Designing an antibody Fv against an Enterococcus DUF1643 protein

The target is a DUF1643 domain-containing protein from Enterococcus: MIEKKLEIVKTEIWRDSETRTHRYVFRREWESAKKDEKTGPLAVVITIRPSDIEPFTTDLTLFLIEQNIRKLGNYSGFLAVNLFSSTELTTASSYASKGTDENTMETLSTALSQKGVKTIIFAVGSVINSNTTAIEQTKTIYNLLNAKQKKMTKVLTDPNTGSWSHPLNPTCRKSWKLADIDPQLFEQLLPE

The starting Fv, numbered sequentially along each chain, is: VH: EVQLVESGAEVKKPGSSVKVSCMASGGSLSDYLVSWVRQAPGQGLEWMGGIIELSGFTNYAQKFQGRVTITADASTSTVYMELSSLRSEDTAVYYCARDSLLFSSGGYYIALGVWGQGTTVTVSS VL: QSALTQPASLSGSPGQSITISCSGSSSDIGNYYDLSWYQQHPGKAPKLIIYDVSKRPSGVSDRLSGSKSGTTASLTISGLQAEDEADYYCSSELNSGYLVFGGGTKLTVL

A model of the two together, with the target as the first chain:
């Protein structure tokens, strides 16, 4: 016996039109099983940096985000956003000088406020323990959130250690474990 | 097509350390798990650990925990493995290998599709 | 001591089919969900020949096939040729993020 299923998927990319060296948002939605046409619920997933600016090309990180958001089962789409929007970063030392542009924080704020957003997931990995620029950017983004948005926050964690994790990490590729963010942790993350 | 080239053979004394490099050409290592796998003479393959430079992820086999350190330099597309407190039983060929990025498998599982040529490390007094 | 158990050696004649098994060894590590197989000729690096239990990378002969039943995976080589004489290793993830190799199987073609 053969079963056929149809799915309609909408994909939207927000990028810098002048240089095309920044990707701010990758948004993907799959059609609700019901004809109810309501937007959401959506997850915003914050990662480190994009790898490609081509409008509809899926890299491994975006692939893993989609697969795991679908497995959680409570969402009809996601928005992938980043600490740094530049597609041209080759080392962590360039984050401060070239990681963001004048549109990065505005587009992040707009993405976080999109209709239907239910959850905001920090999936930035362990670089926040060692990279001062990444720590500062993570704090800046968290402090942009209003009280309602802060109640929506989760962190992707390593199931074995509880450490902050990233979609590419092997311990998180198969399934996601989300935890509440302890606000006191941001106050304890001081650059040396 | 990505190729991995490892540093040359090494002869070391017991108690010293060795640092082996693995450089990619034709592609990036930043977004991929890069593993180190060793093979003692006449023995099987033994996974030592791996790194993803982008995310800061590292993981080490329990047998090597405390003696092995894996690092990366994205600007040169190079990954390093350092093994300290060398013993005669650490004599082996040391391979670096990169995950194949096989979307058809869902991207969930490690499959090492690109391998370096191997670096022979000999530990003798 | 390996979490994945393989026979140490197998032999076959040209033209025959042979199957190499790979089994989980305990309840702590019996959750092998994606098994890979590697072929290694003497003096060479391992080569990935099977991933995701049964899929072949580009350039790998369709004489090589993989399957799984329960905690046991199998690599089958049909129509044995001299070039198939090599060591074969299964590999899987233990507890997510830890890669494990089987002990290896030396295949001799007589």

All structures and binding effects here are computed predictions that only experiments could confirm.

Round 1 tries heavy Phe103→His + light Glu93→Asp. The phenylalanine rests on target Phe63, and the glutamate grazes target Pro170. Predicted binding is greatly reduced. The Fv adopts a different pose, with heavy His103 just reaching target Ser126 and light Asp93 making no lasting contact. A polar ring may be a poor partner for target Phe63, though either swap could be responsible.

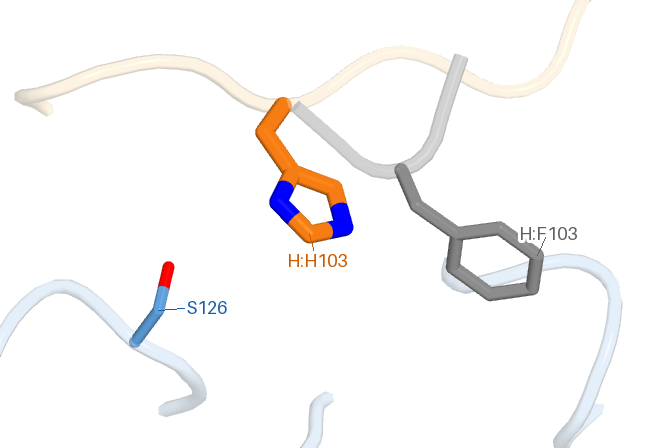
Heavy Phe103→His near target Ser126, with the old binder overlaid on the new pose, the old side chain gray, the new orange and the target blue. Dashes in these pictures mark polar contacts in a single prediction; the text counts only contacts that most of the models share.

Round 2 pairs heavy Gly107→Thr + light Glu93→Ser. The glycine brushes target Leu60 and Arg173, the glutamate target Pro170. The result is a large predicted loss. Heavy Thr107 hydrogen-bonds to the target Arg173 backbone and meets Lys174, but heavy Ser55 loses its backbone bond to target Ser126, and heavy Tyr108 leaves target Arg173. The added contacts seem to cost more useful ones.

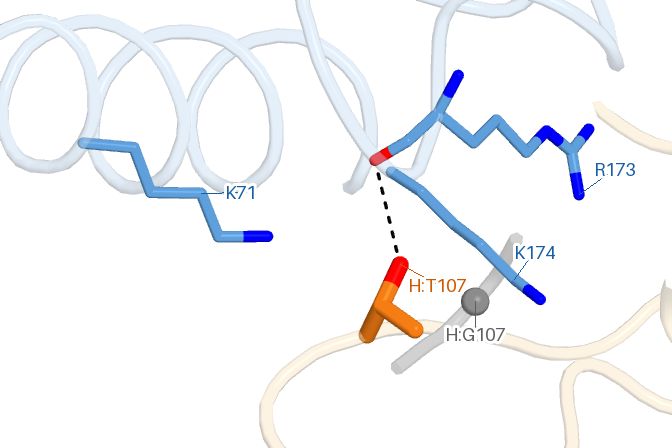
Heavy Gly107→Thr with target Lys71, Arg173 and Lys174, the old binder overlaid on the new pose.

Round 3 makes heavy Leu33→Phe + Phe57→Leu. Both old residues lie against target Pro170, the phenylalanine also against Asn169. The variant comes out far behind in the prediction. Heavy Phe33 keeps the proline contact, but heavy Leu57 trades it for target Ser126, and heavy Ser55 loses its bond to target Asn169. A flat ring at heavy 57 probably covers the proline better.

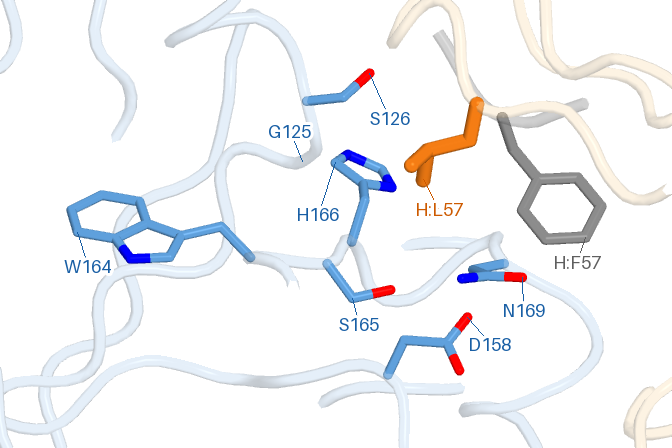
Heavy Phe57→Leu with target Ser126, His166 and Asn169.

Round 4 tests heavy Glu53→Asp + light Gly97→Ser. The glutamate has no stable partner, and the glycine skims target Pro170 and Thr171. The predicted effect is strongly negative. Light Ser97 grazes target Asn160 and Thr171, while light Asp34 gains a salt bridge to target Lys174. These contacts do not explain the loss.

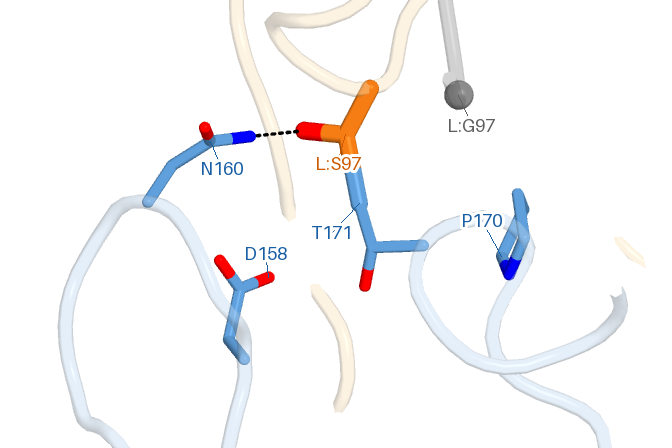
Light Gly97→Ser with target Asn160, Pro170 and Thr171.

Round 5 combines heavy Asp31→Trp + Ile52→Arg + Phe57→Thr + Gly106→Leu. The phenylalanine covers target Asn169 and Pro170; the others lightly touch the target around Leu168 or Phe63. By the model, this variant is far less likely to bind. It cannot be placed reliably, so no new contacts can be read. Enlarging three residues while removing a ring may spoil the fit.

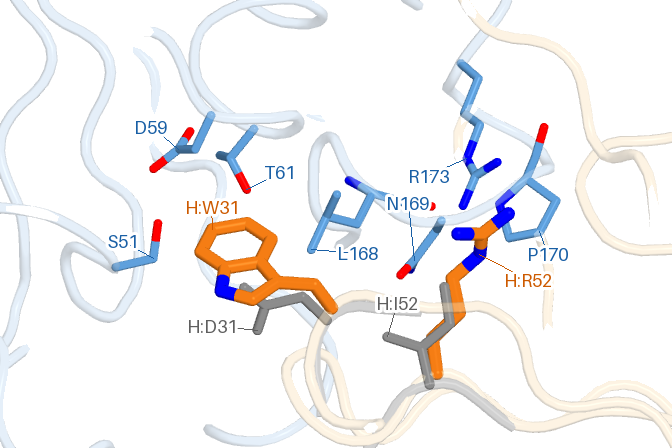
Heavy Asp31→Trp + Ile52→Arg laid onto the earlier pose, with target Asp59, Leu168 and Arg173.

Round 6 tries heavy Asp31→Asn + Phe57→Ala, changing a slight contact with target Leu168 and the ring over target Asn169 and Pro170. Predicted binding is sharply reduced, and the pose is again uncertain. Losing the ring is a plausible cause, though it is not tested alone.

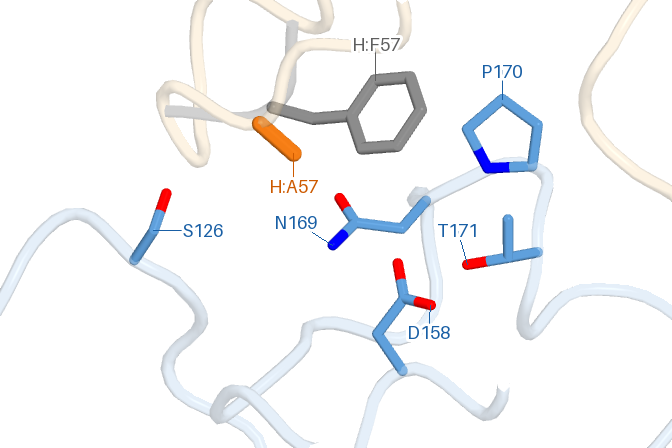
Heavy Phe57→Ala with target Asn169 and Pro170.

Round 7 makes heavy Phe57→Tyr + Tyr108→Thr. The phenylalanine sits on target Asn169 and Pro170; the tyrosine contacts target Leu64, Arg173 and Lys174 and hydrogen-bonds to Gln67. Predicted binding is improved, and both swaps enter the best design so far. Heavy Tyr57 preserves the ring's contacts, while heavy Thr108 settles against target Leu60 and Phe63. Keeping the ring while reaching this hydrophobic patch may explain the gain.

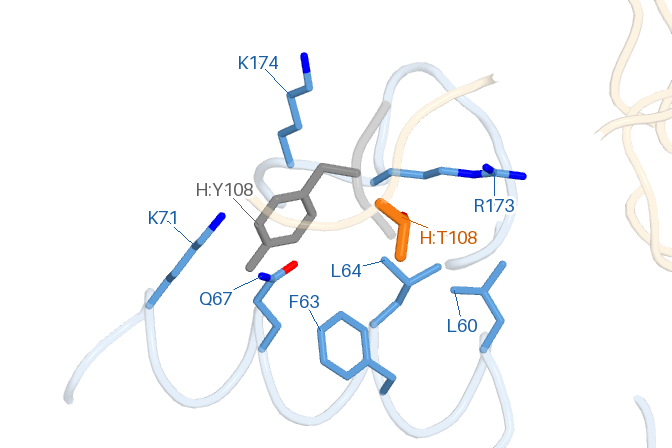
Heavy Tyr108→Thr with target Leu60, Phe63, Leu64 and Gln67.

Round 8 tests heavy Ser55→Glu + Gly106→Pro. The serine nestles against target His166 and hydrogen-bonds to Ser126, Val127 and Asn169; the glycine has no lasting contact. The prediction is a large loss. Heavy Glu55 bonds to target Ser126 and Asn169, and the heavy Pro106 backbone to target Gln67, but heavy 55 and 56 lose their backbone bonds. Glutamate may be too large here, or proline may constrain its loop unfavorably.

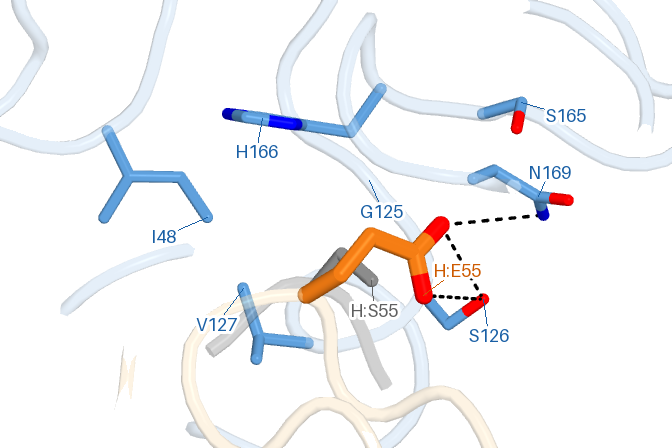
Heavy Ser55→Glu with target Ser126, Val127, His166 and Asn169.

Round 9 pairs heavy Ile52→Phe + Ser55→Tyr. The isoleucine leans on target Leu168, and the serine makes its hydrogen bonds beside target His166. The predicted effect is strongly negative. No dependable pose emerges, perhaps because there is too little room for two rings.

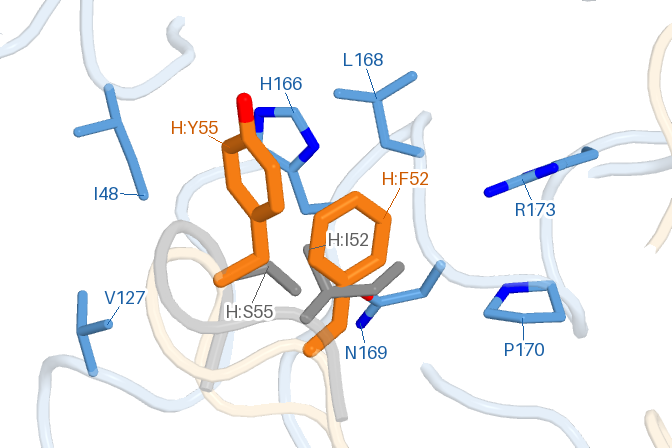
Heavy Ile52→Phe + Ser55→Tyr with target His166, Leu168 and Asn169.

Round 10 combines heavy Ser55→Ala + Leu101→Phe + Leu102→Phe + Thr108→Tyr. The serine holds those same bonds, heavy Leu101 and Thr108 share target Leu60, the threonine also meets target Phe63, and heavy Leu102 has no regular partner. This variant comes out ahead in the prediction, and all four swaps are kept.

Heavy Ala55 fits against target His166 and Leu168 without the serine's bonds, suggesting that small size matters more there. Heavy Phe101 spans target Leu60 and Arg173, while heavy Phe102 remains unengaged. The restored heavy Tyr108 contacts target Phe63, Leu64, Gln67 and Lys174, with hydrogen bonds to Arg173 and Lys174. Broader aromatic packing probably helps, but no swap is isolated.

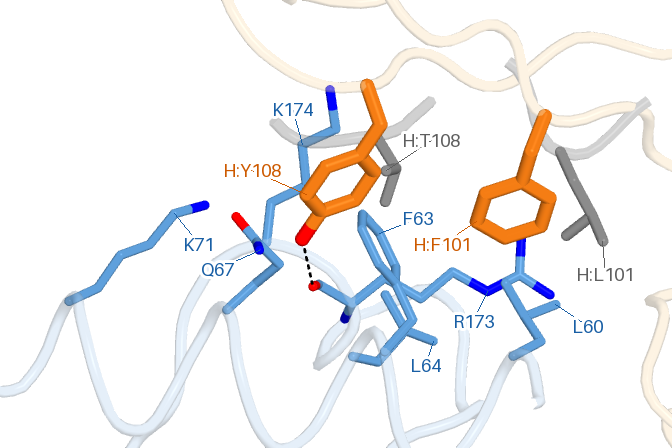
Heavy Leu101→Phe + Thr108→Tyr with target Leu60, Phe63, Arg173 and Lys174, the old binder overlaid on the new pose.

Round 11 tries heavy Asp99→Pro + light Gly97→Glu. The aspartate forms a salt bridge with target Arg173, and the glycine brushes target Thr171. Predicted binding is greatly reduced. The bridge disappears, heavy Phe101 loses the same arginine, and light Glu97 sits near target Asp158. Lost attraction and new repulsion may both contribute.

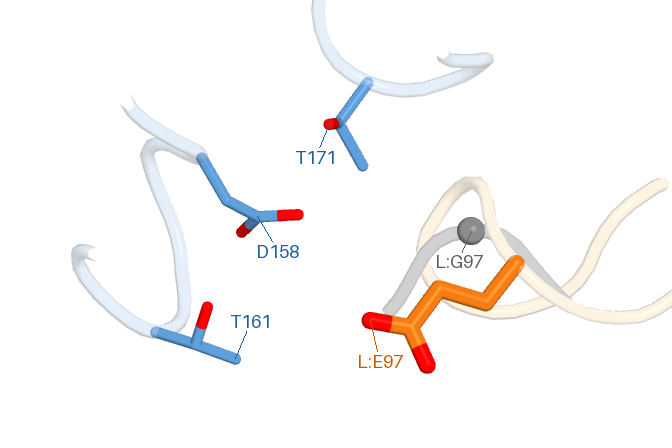
Light Gly97→Glu with target Asp158, Thr161 and Thr171.

Round 12 makes heavy Asp99→Lys + light Glu93→Ala. The aspartate pairs with target Arg173, and the glutamate skims target Pro170 and Thr171. The model finds this design much less likely to bind. Neither new residue holds a contact, and heavy Phe101 and Tyr108 both lose interactions with the arginine. The salt bridge may position that arginine for its other partners.

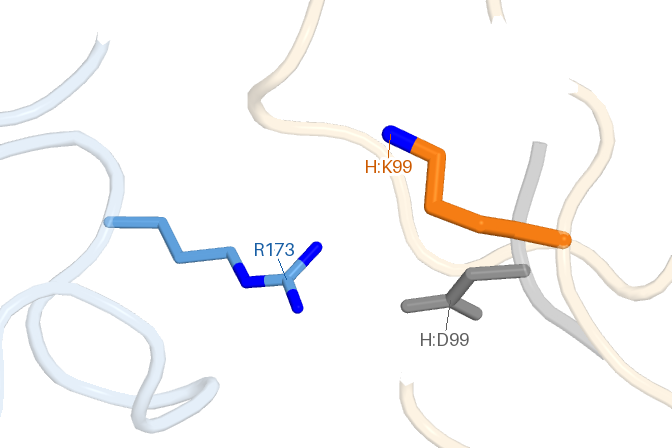
Heavy Asp99→Lys with target Arg173.

Round 13 tests heavy Asp31→Ser + light Asp34→Phe. The heavy aspartate grazes target Leu60 and Leu168; the light one has no stable contact. The variant comes out behind in the prediction. Its pose changes, with the heavy Ser31 backbone bonding to target Arg173 and light Phe34 just reaching target Arg49. The contacts do not reveal which swap drives the move.

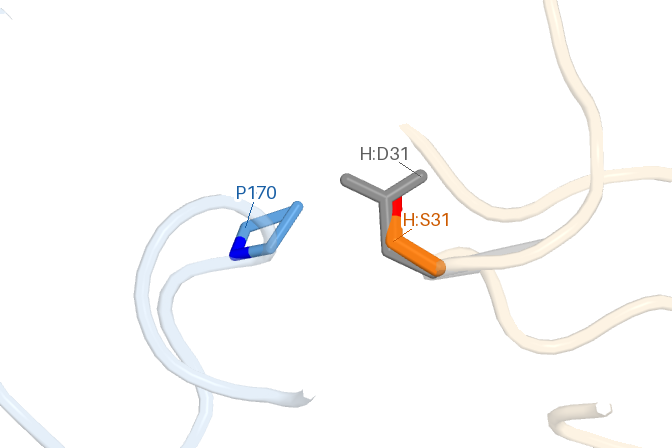
Heavy Asp31→Ser with target Pro170, the old binder overlaid on the new pose.

Round 14 combines heavy Ala55→Trp + light Asp34→Gln + light Glu93→Ile + light Ser96→Tyr. The alanine lies against target His166 and Leu168, the glutamate and serine brush the target around Thr171, and the aspartate is unengaged. A large predicted loss follows. In an altered pose, heavy Trp55 lands on target Phe63, Gln67, Asn68 and Lys71, and light Tyr96 meets target Thr58 and Phe63. Tryptophan probably cannot fit where alanine sits.

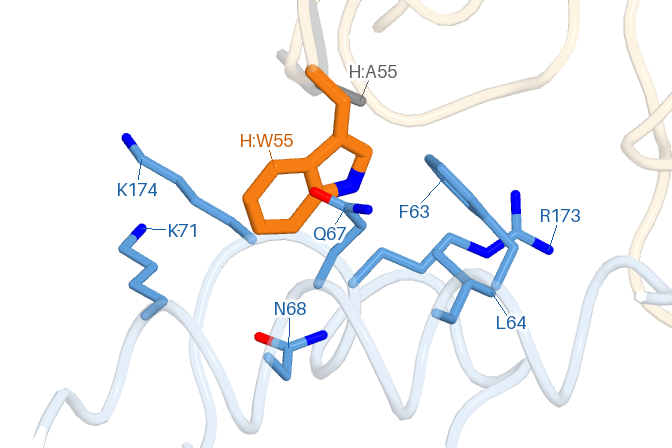
Heavy Ala55→Trp with target Phe63, Gln67, Asn68 and Lys71, the old binder overlaid on the new pose.

Round 15 pairs heavy Ile52→Glu + Gly56→Phe. The isoleucine rests on target Leu168 and Pro170, and the glycine backbone bonds to target Ser126. The predicted effect is strongly negative. Heavy Phe56 keeps that bond and adds target Ile48, Ala92, Tyr95 and Val127, but heavy Glu52 loses the proline. Placing a charge against a hydrophobic surface may outweigh the added packing.

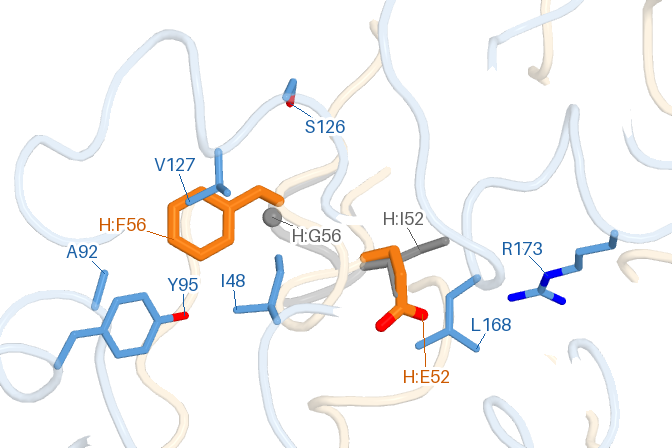
Heavy Ile52→Glu + Gly56→Phe with target Ile48, Tyr95, Val127 and Leu168.

Round 16 tries heavy Ile52→Val + heavy Leu54→Phe + light Tyr33→Asp + light Ser96→Thr. On the target, the isoleucine touches Leu168 and Pro170, the leucine Arg49 and Leu168, the tyrosine Lys174, and the serine, faintly, Asn160 and Thr171. Predicted binding is reduced. Heavy Phe54 adds target Ser51, but heavy Val52 loses the proline, light Asp33 disengages, and heavy Tyr108 loses its bonds to target Arg173 and Lys174. These losses probably add up.

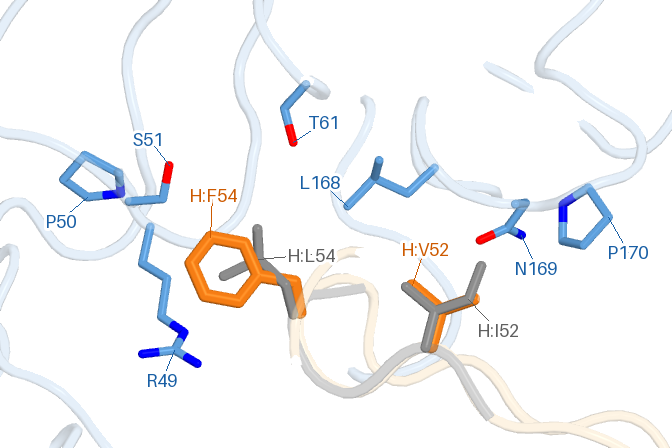
Heavy Ile52→Val + Leu54→Phe with target Arg49, Ser51, Leu168 and Pro170.

Round 17 makes heavy Asp31→Glu + Gly56→Asn. The aspartate grazes target Leu60 and Leu168, and the glycine backbone bonds to target Ser126. The outcome is a predicted gain, and both swaps stay. Heavy Glu31 lies against target Ser51, Asp59, Leu60 and Leu168, bonding to the Leu60 and Thr61 backbone and the Thr61 side chain. Heavy Asn56 adds a bond to target Ser126 and touches Val127, while heavy Tyr108 gains a bond to target Lys71. Longer reach seems to offset any repulsion from target Asp59.

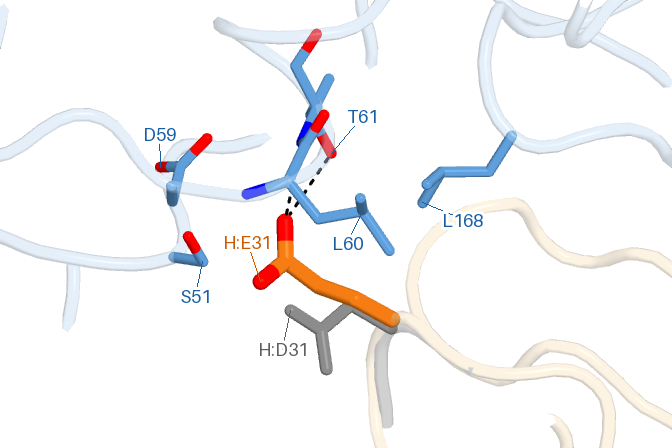
Heavy Asp31→Glu with target Ser51, Asp59, Leu60, Thr61 and Leu168.

This design is the best overall, far ahead of the start in the prediction. It carries heavy Asp31→Glu + Ser55→Ala + Gly56→Asn + Phe57→Tyr + Leu101→Phe + Leu102→Phe: VH: EVQLVESGAEVKKPGSSVKVSCMASGGSLSEYLVSWVRQAPGQGLEWMGGIIELANYTNYAQKFQGRVTITADASTSTVYMELSSLRSEDTAVYYCARDSFFFSSGGYYIALGVWGQGTTVTVSS VL: QSALTQPASLSGSPGQSITISCSGSSSDIGNYYDLSWYQQHPGKAPKLIIYDVSKRPSGVSDRLSGSKSGTTASLTISGLQAEDEADYYCSSELNSGYLVFGGGTKLTVL

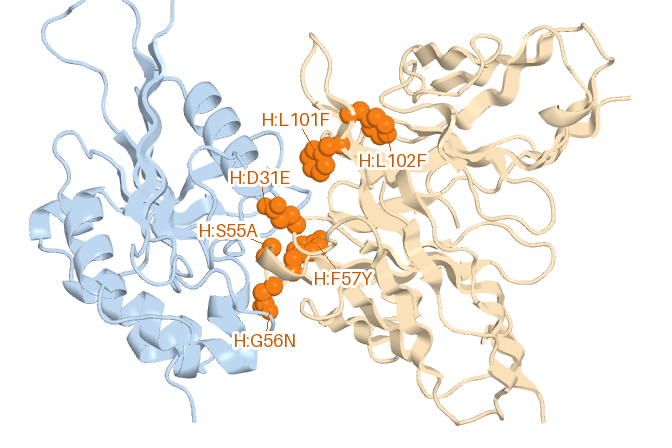
The final complex, with the target pale blue, the binder pale orange and side chains that differ from the start as orange spheres.

The predictions favor an interface carried by the heavy chain, although grouped swaps leave each position's share uncertain. They favor heavy Asp99 opposite target Arg173, and aromatic rings at heavy 101, 103 and 108 over target Leu60, Phe63 and Leu64. Target Leu168 and Pro170 appear to suit hydrophobic heavy Ile52 and Leu54 and a ring at heavy 57. Heavy 55 fares best small, while heavy Glu31 and Asn56 supply hydrogen bonds to target Thr61 and Ser126.

The predictions disfavor designs that break the salt bridge, remove the ring at heavy 57, put bulk or charge at heavy 52 or 55, or bring an acid near target Asp158. Every variant with a light-chain swap also falls behind, though always alongside a heavy-chain swap.